# Side-chain changes at the interface of a minibinder with ADAT2

The target was ADAT2 from Hepatospora eriocheir: MRNNYINLVIETALNEAEIALLEGEVPVSCVMKFGNIIIKTHNTTNKSCDPLKHCELDAIREYQRFHMSNTNDIIMFITLEPCTMCCRIITDFKERFIKCNLKLFFGVYNDIFGNLKITGNTFGECIYDERCIEIIKRFYEQQNPNTVNI

The starting minibinder was: MSDDDARFFRFPSPRERRAVAEEVELVADRFRSGDFDIDDLDDEQRRLARRLFDPGRSLEERLMTIHRLEFALAFNPNSPFFRRRRRRRRR

A model of the two together, with the target as the first chain:
Amino acid sequence: MRNNYINLVIETALNEAEIALLEGEVPVSCVMKFGNIIIKTHNTTNKSCDPLKHCELDAIREYQRFHMSNTNDIIMFITLEPCTMCCRIITDFKERFIKCNLKLFFGVYNDIFGNLKITGNTFGECIYDERCIEIIKRFYEQQNPNTVNI
Amino acid sequence: MSDDDARFFRFPSPRERRAVAEEVELVADRFRSGDFDIDDLDDEQRRLARRLFDPGRSLEERLMTIHRLEFALAFNPNSPFFRRRRRRRRR
């Protein structure tokens, strides 16, 4: 059962993904919420030309830079299922760098390169929200307009 | 606490570099097993996919190739891979 706390996290993540869309990035975002603190990030892979600039890794970096004293449990929501690299890094973060529980949720599966497809194992829990895939479709349409005059 | 622990997310540690290499190989295995049939790709997508197997490219370049392929294959609503993955349902 979804509650107002997780609904706030999902809406925050969708707003952050809209920002990525406006900036010309793949609109995938990550929210970490603990106590009264919200970290929100989105992909910057295109802008930085750095394949390691995933939103979930940037969220962890911000936590490690500014919030290492936190003892509140963490809700982490990613609009798209993480890849295997990010799952390993999130696992390492959970086991070695925090003093609390972290629960991971995501909005849609990545059926091509997502962790479940690639490894056969679940990682996190899907709280499906169709808007998470709809915004990615909008990004694709912006990058690939069907025009004959080029 | 080691410097690797303190700098975990600015640049991959040797441990994280191994995780990146494993992801690249797992994705490459899906192409070799036929999960991603190269014959279904257009010429540009095929050139991109071949980068995944090029030993002259760094792990970072191969990882970027995976992200670009994901965009080209998974999130194109007209892609045969997108439609098959999104619409498959048990009844």

Every structure and every effect on binding described here was predicted by computation, not measured.

## Helix 3 and the middle of helix 1

The first step, F71N in the binder's helix 3, made predicted binding much stronger. The phenylalanine had rested against target F139, Y140 and Q143, whereas the smaller asparagine stayed against Y140 and hydrogen-bonded to it. An amide may suit this tyrosine better than a bulky ring, although the binder also shifted, bringing its M64 against target C49 and D50, so the new bond need not explain the whole gain. This variant became the reference, the design on which further mutations were made and judged.

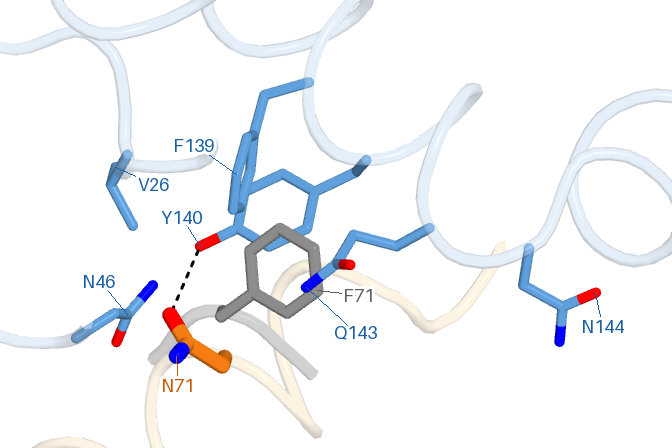
F71N near target F139, Y140 and Q143, with the old side chain gray, the new one orange and target residues blue. Each close-up shows one of several predicted models, with close polar atoms joined by dashes; the text goes by what most predictions agree on, which may be fewer bonds.

L26R, in helix 1, greatly weakened predicted binding. The leucine had lain against target T84 and I118, and with arginine no reliable complex emerged. A long, charged side chain was probably a poor replacement for a compact hydrocarbon beside that isoleucine.

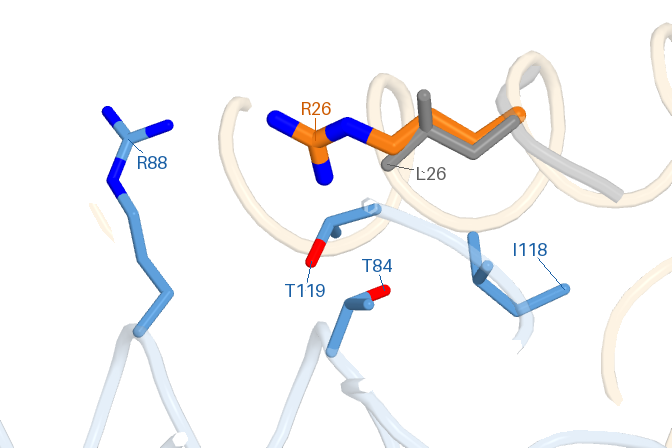
L26R beside target T84, R88, I118 and T119.

The next step combined D5Q, E22P, L26H and R84A, and predicted binding was far weaker. Binder D5 and R84 had no stable partners, but E22 had formed a salt bridge with target R88, and L26 had covered target T84 and I118. The variant could not be placed with confidence. Proline removed a charge and may have distorted helix 1, though its effect could not be separated from the others.

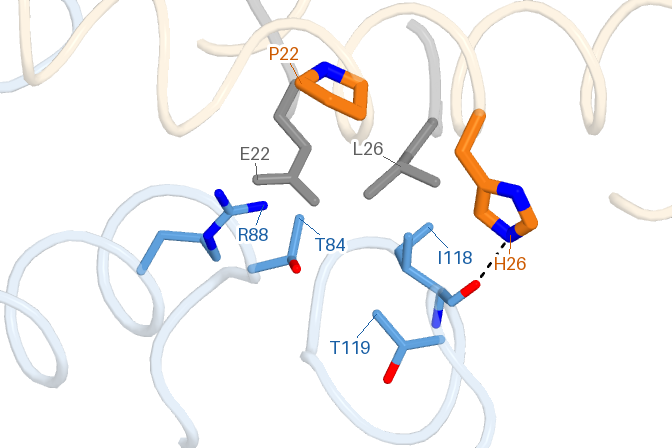
L26H and E22P with target T84, R88, I118 and T119.

## The N-terminal loop

With F9I, in the loop before helix 1, predicted binding was weaker. The phenylalanine had only grazed target D50, and isoleucine made no lasting contact. Farther away, binder N71 lost its hydrogen bond and packing with target Y140, which suggested an indirect effect that the local contacts did not explain.

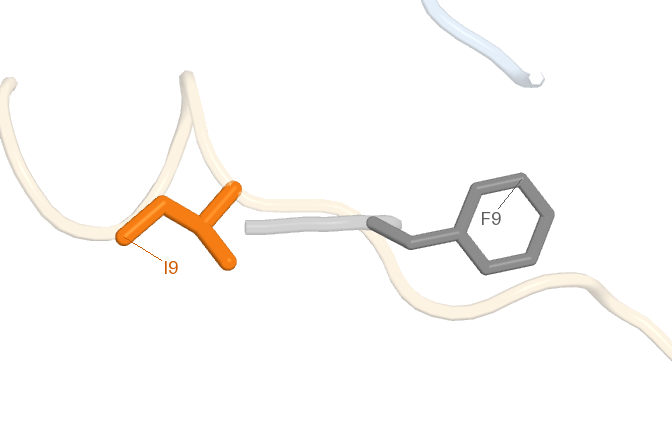
F9I, with the old binder overlaid on the new pose and no target residue near enough to draw.

The neighbouring mutation F8L also weakened predicted binding. Leucine brushed target D50 where phenylalanine had held no steady contact, but binder P12 left target L52 and binder F75 left target Q143. Those losses may have mattered more than the marginal new contact.

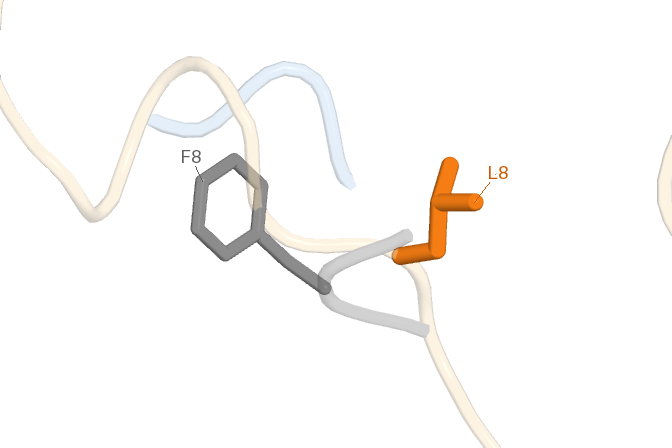
F8L, with the old binder superposed on the new pose and no target residue within drawing range.

## The surfaces facing target M85, I112 and F113

Together, F8L, R15H, E70F and F81M gave weaker predicted binding. Histidine at 15 replaced a like-charge approach to target R96 with a hydrogen bond, but phenylalanine at 70 gave up the glutamate's hydrogen bond to target N110. In helix 4, methionine at 81 kept target I112 and I133 while losing L80, N110 and I136. Either loss could have contributed, as could F8L, already unfavourable alone.

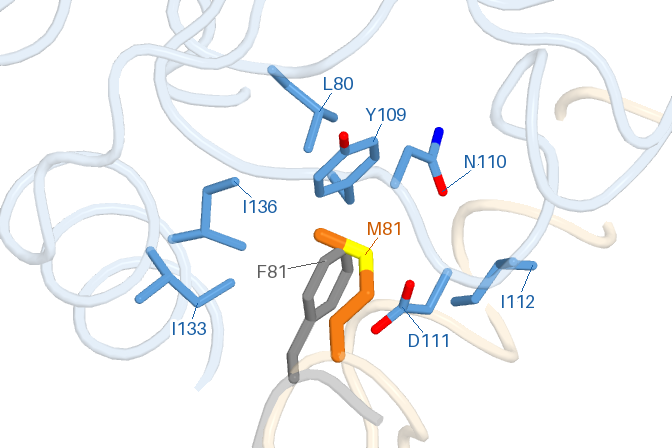
F81M among target L80, N110, I112, I133 and I136.

R10H, L26I, L69F and R85D weakened predicted binding sharply, leaving no dependable arrangement of the two chains. In the reference, binder L26 had met target T84 and I118, binder L69 had met target F113, and binder R85 had hydrogen-bonded to target Y128; position 10 had no regular partner. Altered hydrophobic shapes and the charge reversal were both plausible causes.

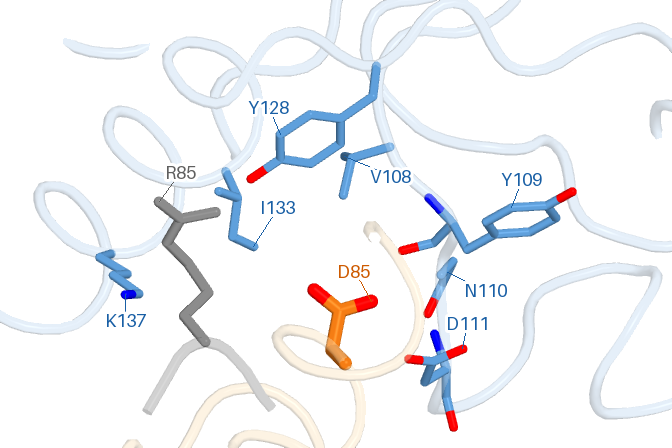
R85D, with the variant laid onto the earlier pose, near target D111, Y128, I133 and K137.

A step comprising R15K, E23D, F31L and L69F likewise made predicted binding much weaker. Binder E23 had hydrogen-bonded to the backbone of target T84 and M85, binder F31 and L69 had both touched target F113, and binder R15 had lain against target R96. No trustworthy pose remained. Although each mutation preserved chemical class, the shorter acid or the reshaped packing around target F113 may have spoiled the fit.

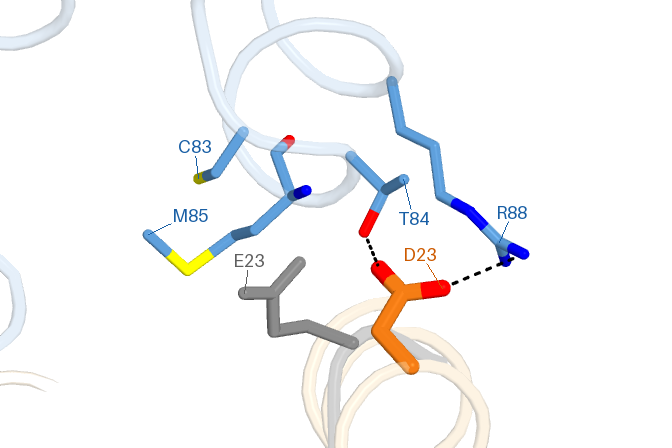
E23D beside target C83, T84, M85 and R88.

For E23S, V27N, L63Q and R85Y, predicted binding was weaker. Serine at 23 still hydrogen-bonded to target T84 but lost the backbone bonds, and glutamine at 63 no longer reached target L52. Asparagine at 27 set a polar group against target F113, while tyrosine at 85 settled against target V108, Y128 and I133. The binder moved and its N71 lost the bond to target Y140, so the losses may have outweighed the new packing.

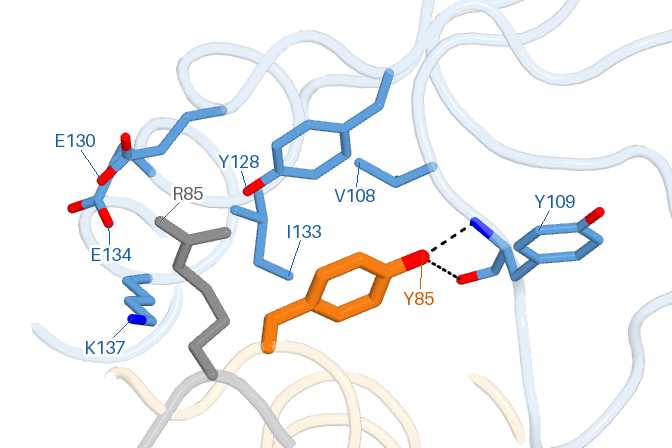
R85Y with target V108, Y109, Y128 and I133.

## Packing against target L52, F113 and Y140

On its own, P12K in the N-terminal loop made predicted binding far weaker. Proline had sat against target L52, and the lysine variant had no well-defined position on the target. The ring probably supplied both a nonpolar contact and a backbone restraint that a flexible, charged residue could not.

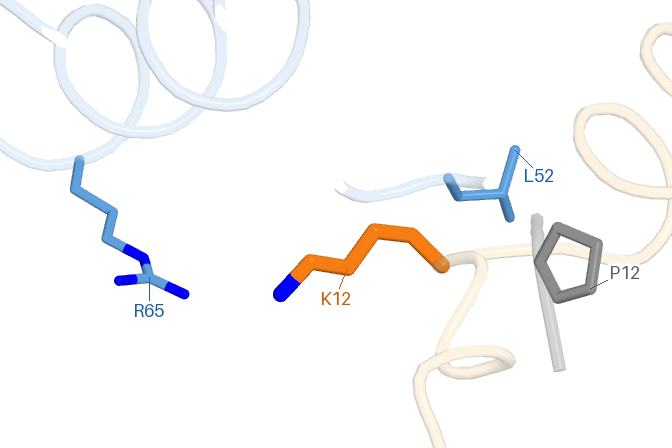
P12K, with the variant laid onto the earlier pose, near target L52 and R65.

L69F, L73F, R84G and R85A produced a large drop in predicted binding. Both helix 3 leucines had touched target F113, with L73 also reaching target I112, and binder R85 had bonded to target Y128. Larger rings may have crowded this patch, and glycine may have loosened helix 4, but there was no credible complex in which to check either idea.

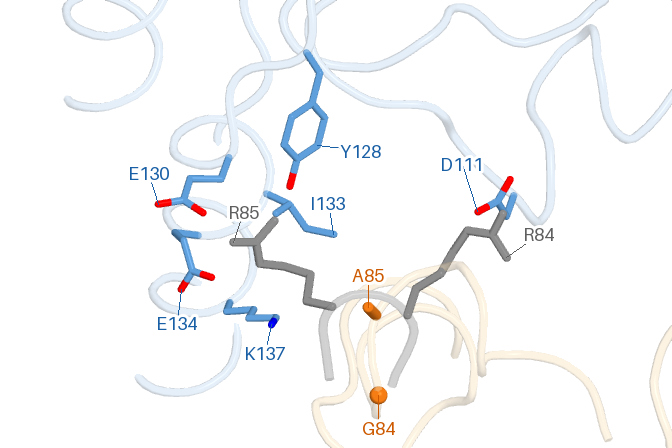
R85A and R84G near target D111, Y128, I133 and K137.

After M64F, I66V, F75H and R85Q, predicted binding was again much weaker. The replaced residues had engaged separate parts of the target: C49 to P51 at binder position 64, F113 at 66, Y140, Q143 and N144 at 75, and Y128 at 85. With the resulting placement uncertain, no single mutation could be blamed.

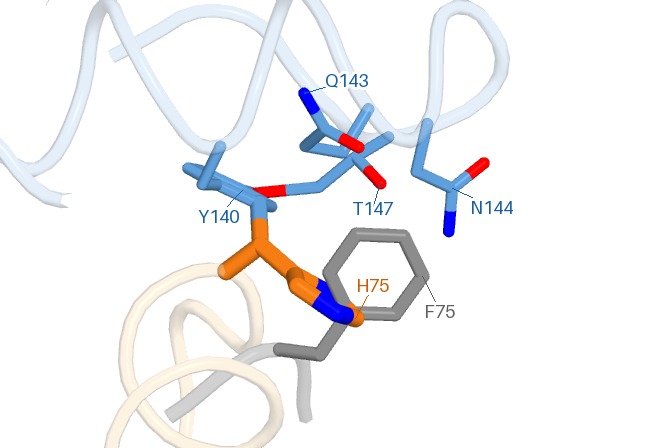
F75H beside target Y140, Q143, N144 and T147.

The single mutation L73G weakened predicted binding greatly. It removed the helix 3 side chain that had spanned target I112 and F113, and no convincing pose was found. Lost hydrophobic packing was a likely cause, perhaps compounded by glycine's poor helix propensity.

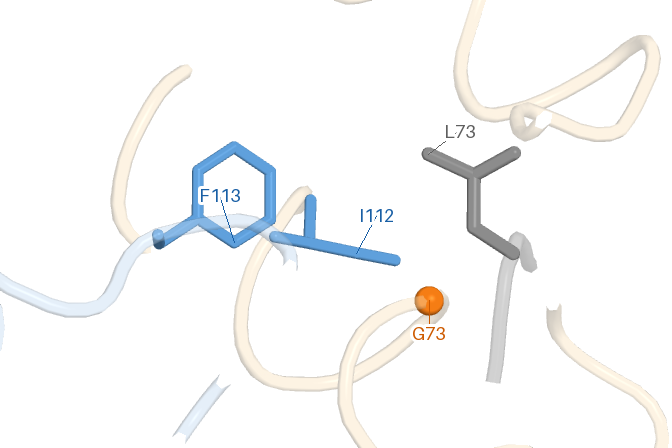
L73G facing target I112 and F113.

R10T, L26Q, N71Q and L73V yielded weaker predicted binding than the reference, which still carried only F71N. In a shifted pose, the longer amide at 71 left target Y140 for V26 and N46, and valine at 73 lost target F113 and only skimmed I112. Glutamine at 26 kept target I118 and hydrogen-bonded to T84. The result was consistent with a need for particular side-chain lengths at 71 and 73, without isolating either.

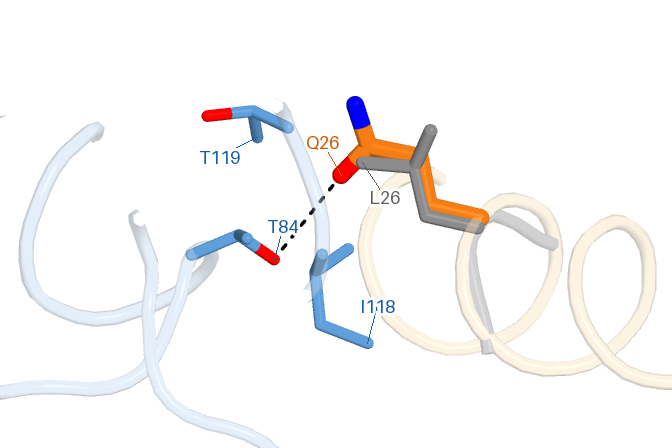
L26Q beside target T84, I118 and T119.

## Helix 4 and the region around target D50 and H54

The combination of L63A, A74M, F75R and R85L strengthened predicted binding and became the reference. Methionine at 74 added target I112 to the alanine's contact with Y140. Leucine at 85 exchanged the hydrogen bond to target Y128 for packing against E130, I133 and E134. In contrast, alanine at 63 kept only target P51 and arginine at 75 only target Y140, while binder E16 and V20 moved against target L52. The added packing may have outweighed what was lost, but the gain belonged to the set.

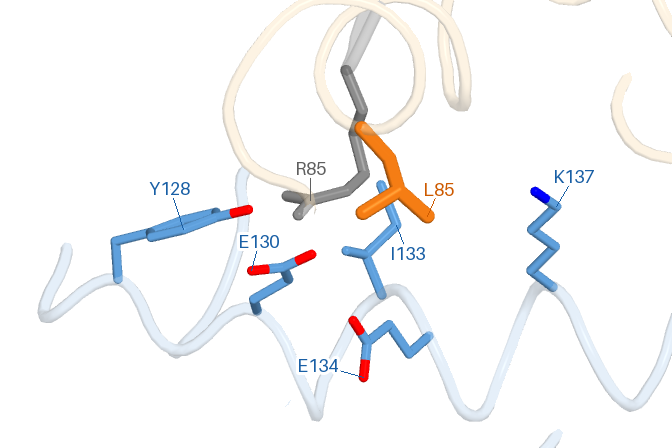
R85L with target Y128, E130, I133 and E134.

Added to that design, E23R, H67E, R86L and R90P made predicted binding stronger, and all were carried forward. Histidine at 67 had contacted target T45 and N46; glutamate instead lay against target H54 and hydrogen-bonded to it, a natural pairing of carboxylate and imidazole. Arginine at 23 retained contact with target C83 and M85 despite the reversed charge. Proline at 90 traded a glancing contact with target E130 for packing against Y109, and position 86 remained without a partner. No mutation was tested separately.

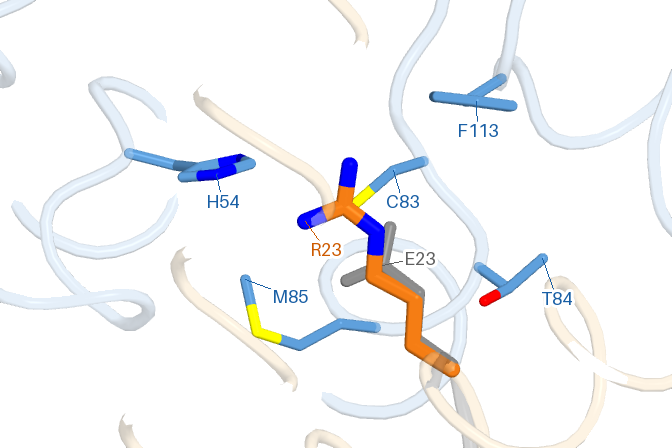
E23R near target H54, C83, T84, M85 and F113.

F8S left predicted binding about the same and was not retained. Both side chains only brushed target D50, although binder F9 lost its packing there. An aromatic ring at position 8 thus seemed dispensable in this background, even though leucine had been unfavourable earlier.

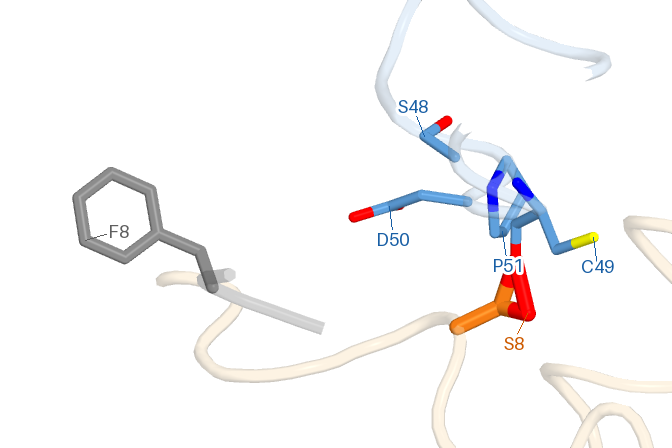
F8S, with the old binder overlaid on the new pose, near target S48, C49, D50 and P51.

## The interface as a whole

The best design carried E23R, L63A, H67E, F71N, A74M, F75R, R85L, R86L and R90P. Its interface was modelled with confidence, and its predicted binding was much stronger than that of the start.

Its sequence was: MSDDDARFFRFPSPRERRAVAERVELVADRFRSGDFDIDDLDDEQRRLARRLFDPGRSLEERAMTIERLENALMRNPNSPFFRRLLRRRPR

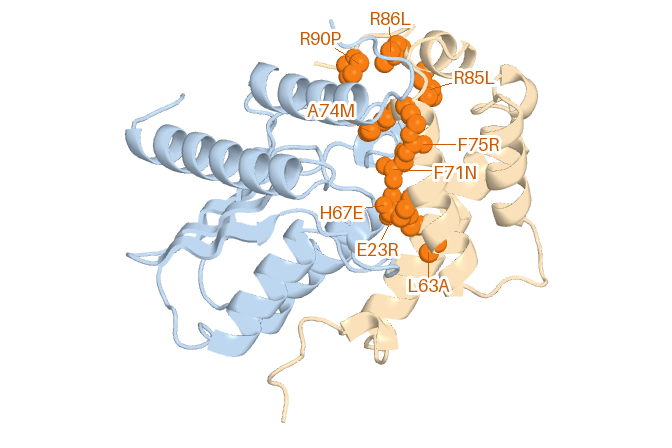
The final complex, with the target pale blue, the binder pale orange and side chains that differ from the start as orange spheres.

The predictions favoured a binder that covered the target's hydrophobic patches with well-fitted nonpolar side chains. The clearest cases were binder P12 on target L52, binder L26 on target T84 and I118, and binder L73 on target I112 and F113. Binder V27, F36, I66 and L69 completed the packing around target F113. At target Y140, asparagine at binder position 71 was strongly preferred to phenylalanine.

Support for other positions came only from combined mutations. These suggested methionine at 74, glutamates at 67 and 70 to hydrogen-bond with target H54 and N110, and glutamate at 22 opposite target R88. Position 23 accommodated a long side chain of either charge against target C83 and M85, whereas shorter ones appeared only in variants with weaker predicted binding.

The predictions argued against a positive charge at binder position 12 or 26, glycine at 73, and the aliphatic replacements F8L and F9I. Less directly, they disfavoured proline within helix 1 at position 22 and larger rings in place of the leucines facing target F113.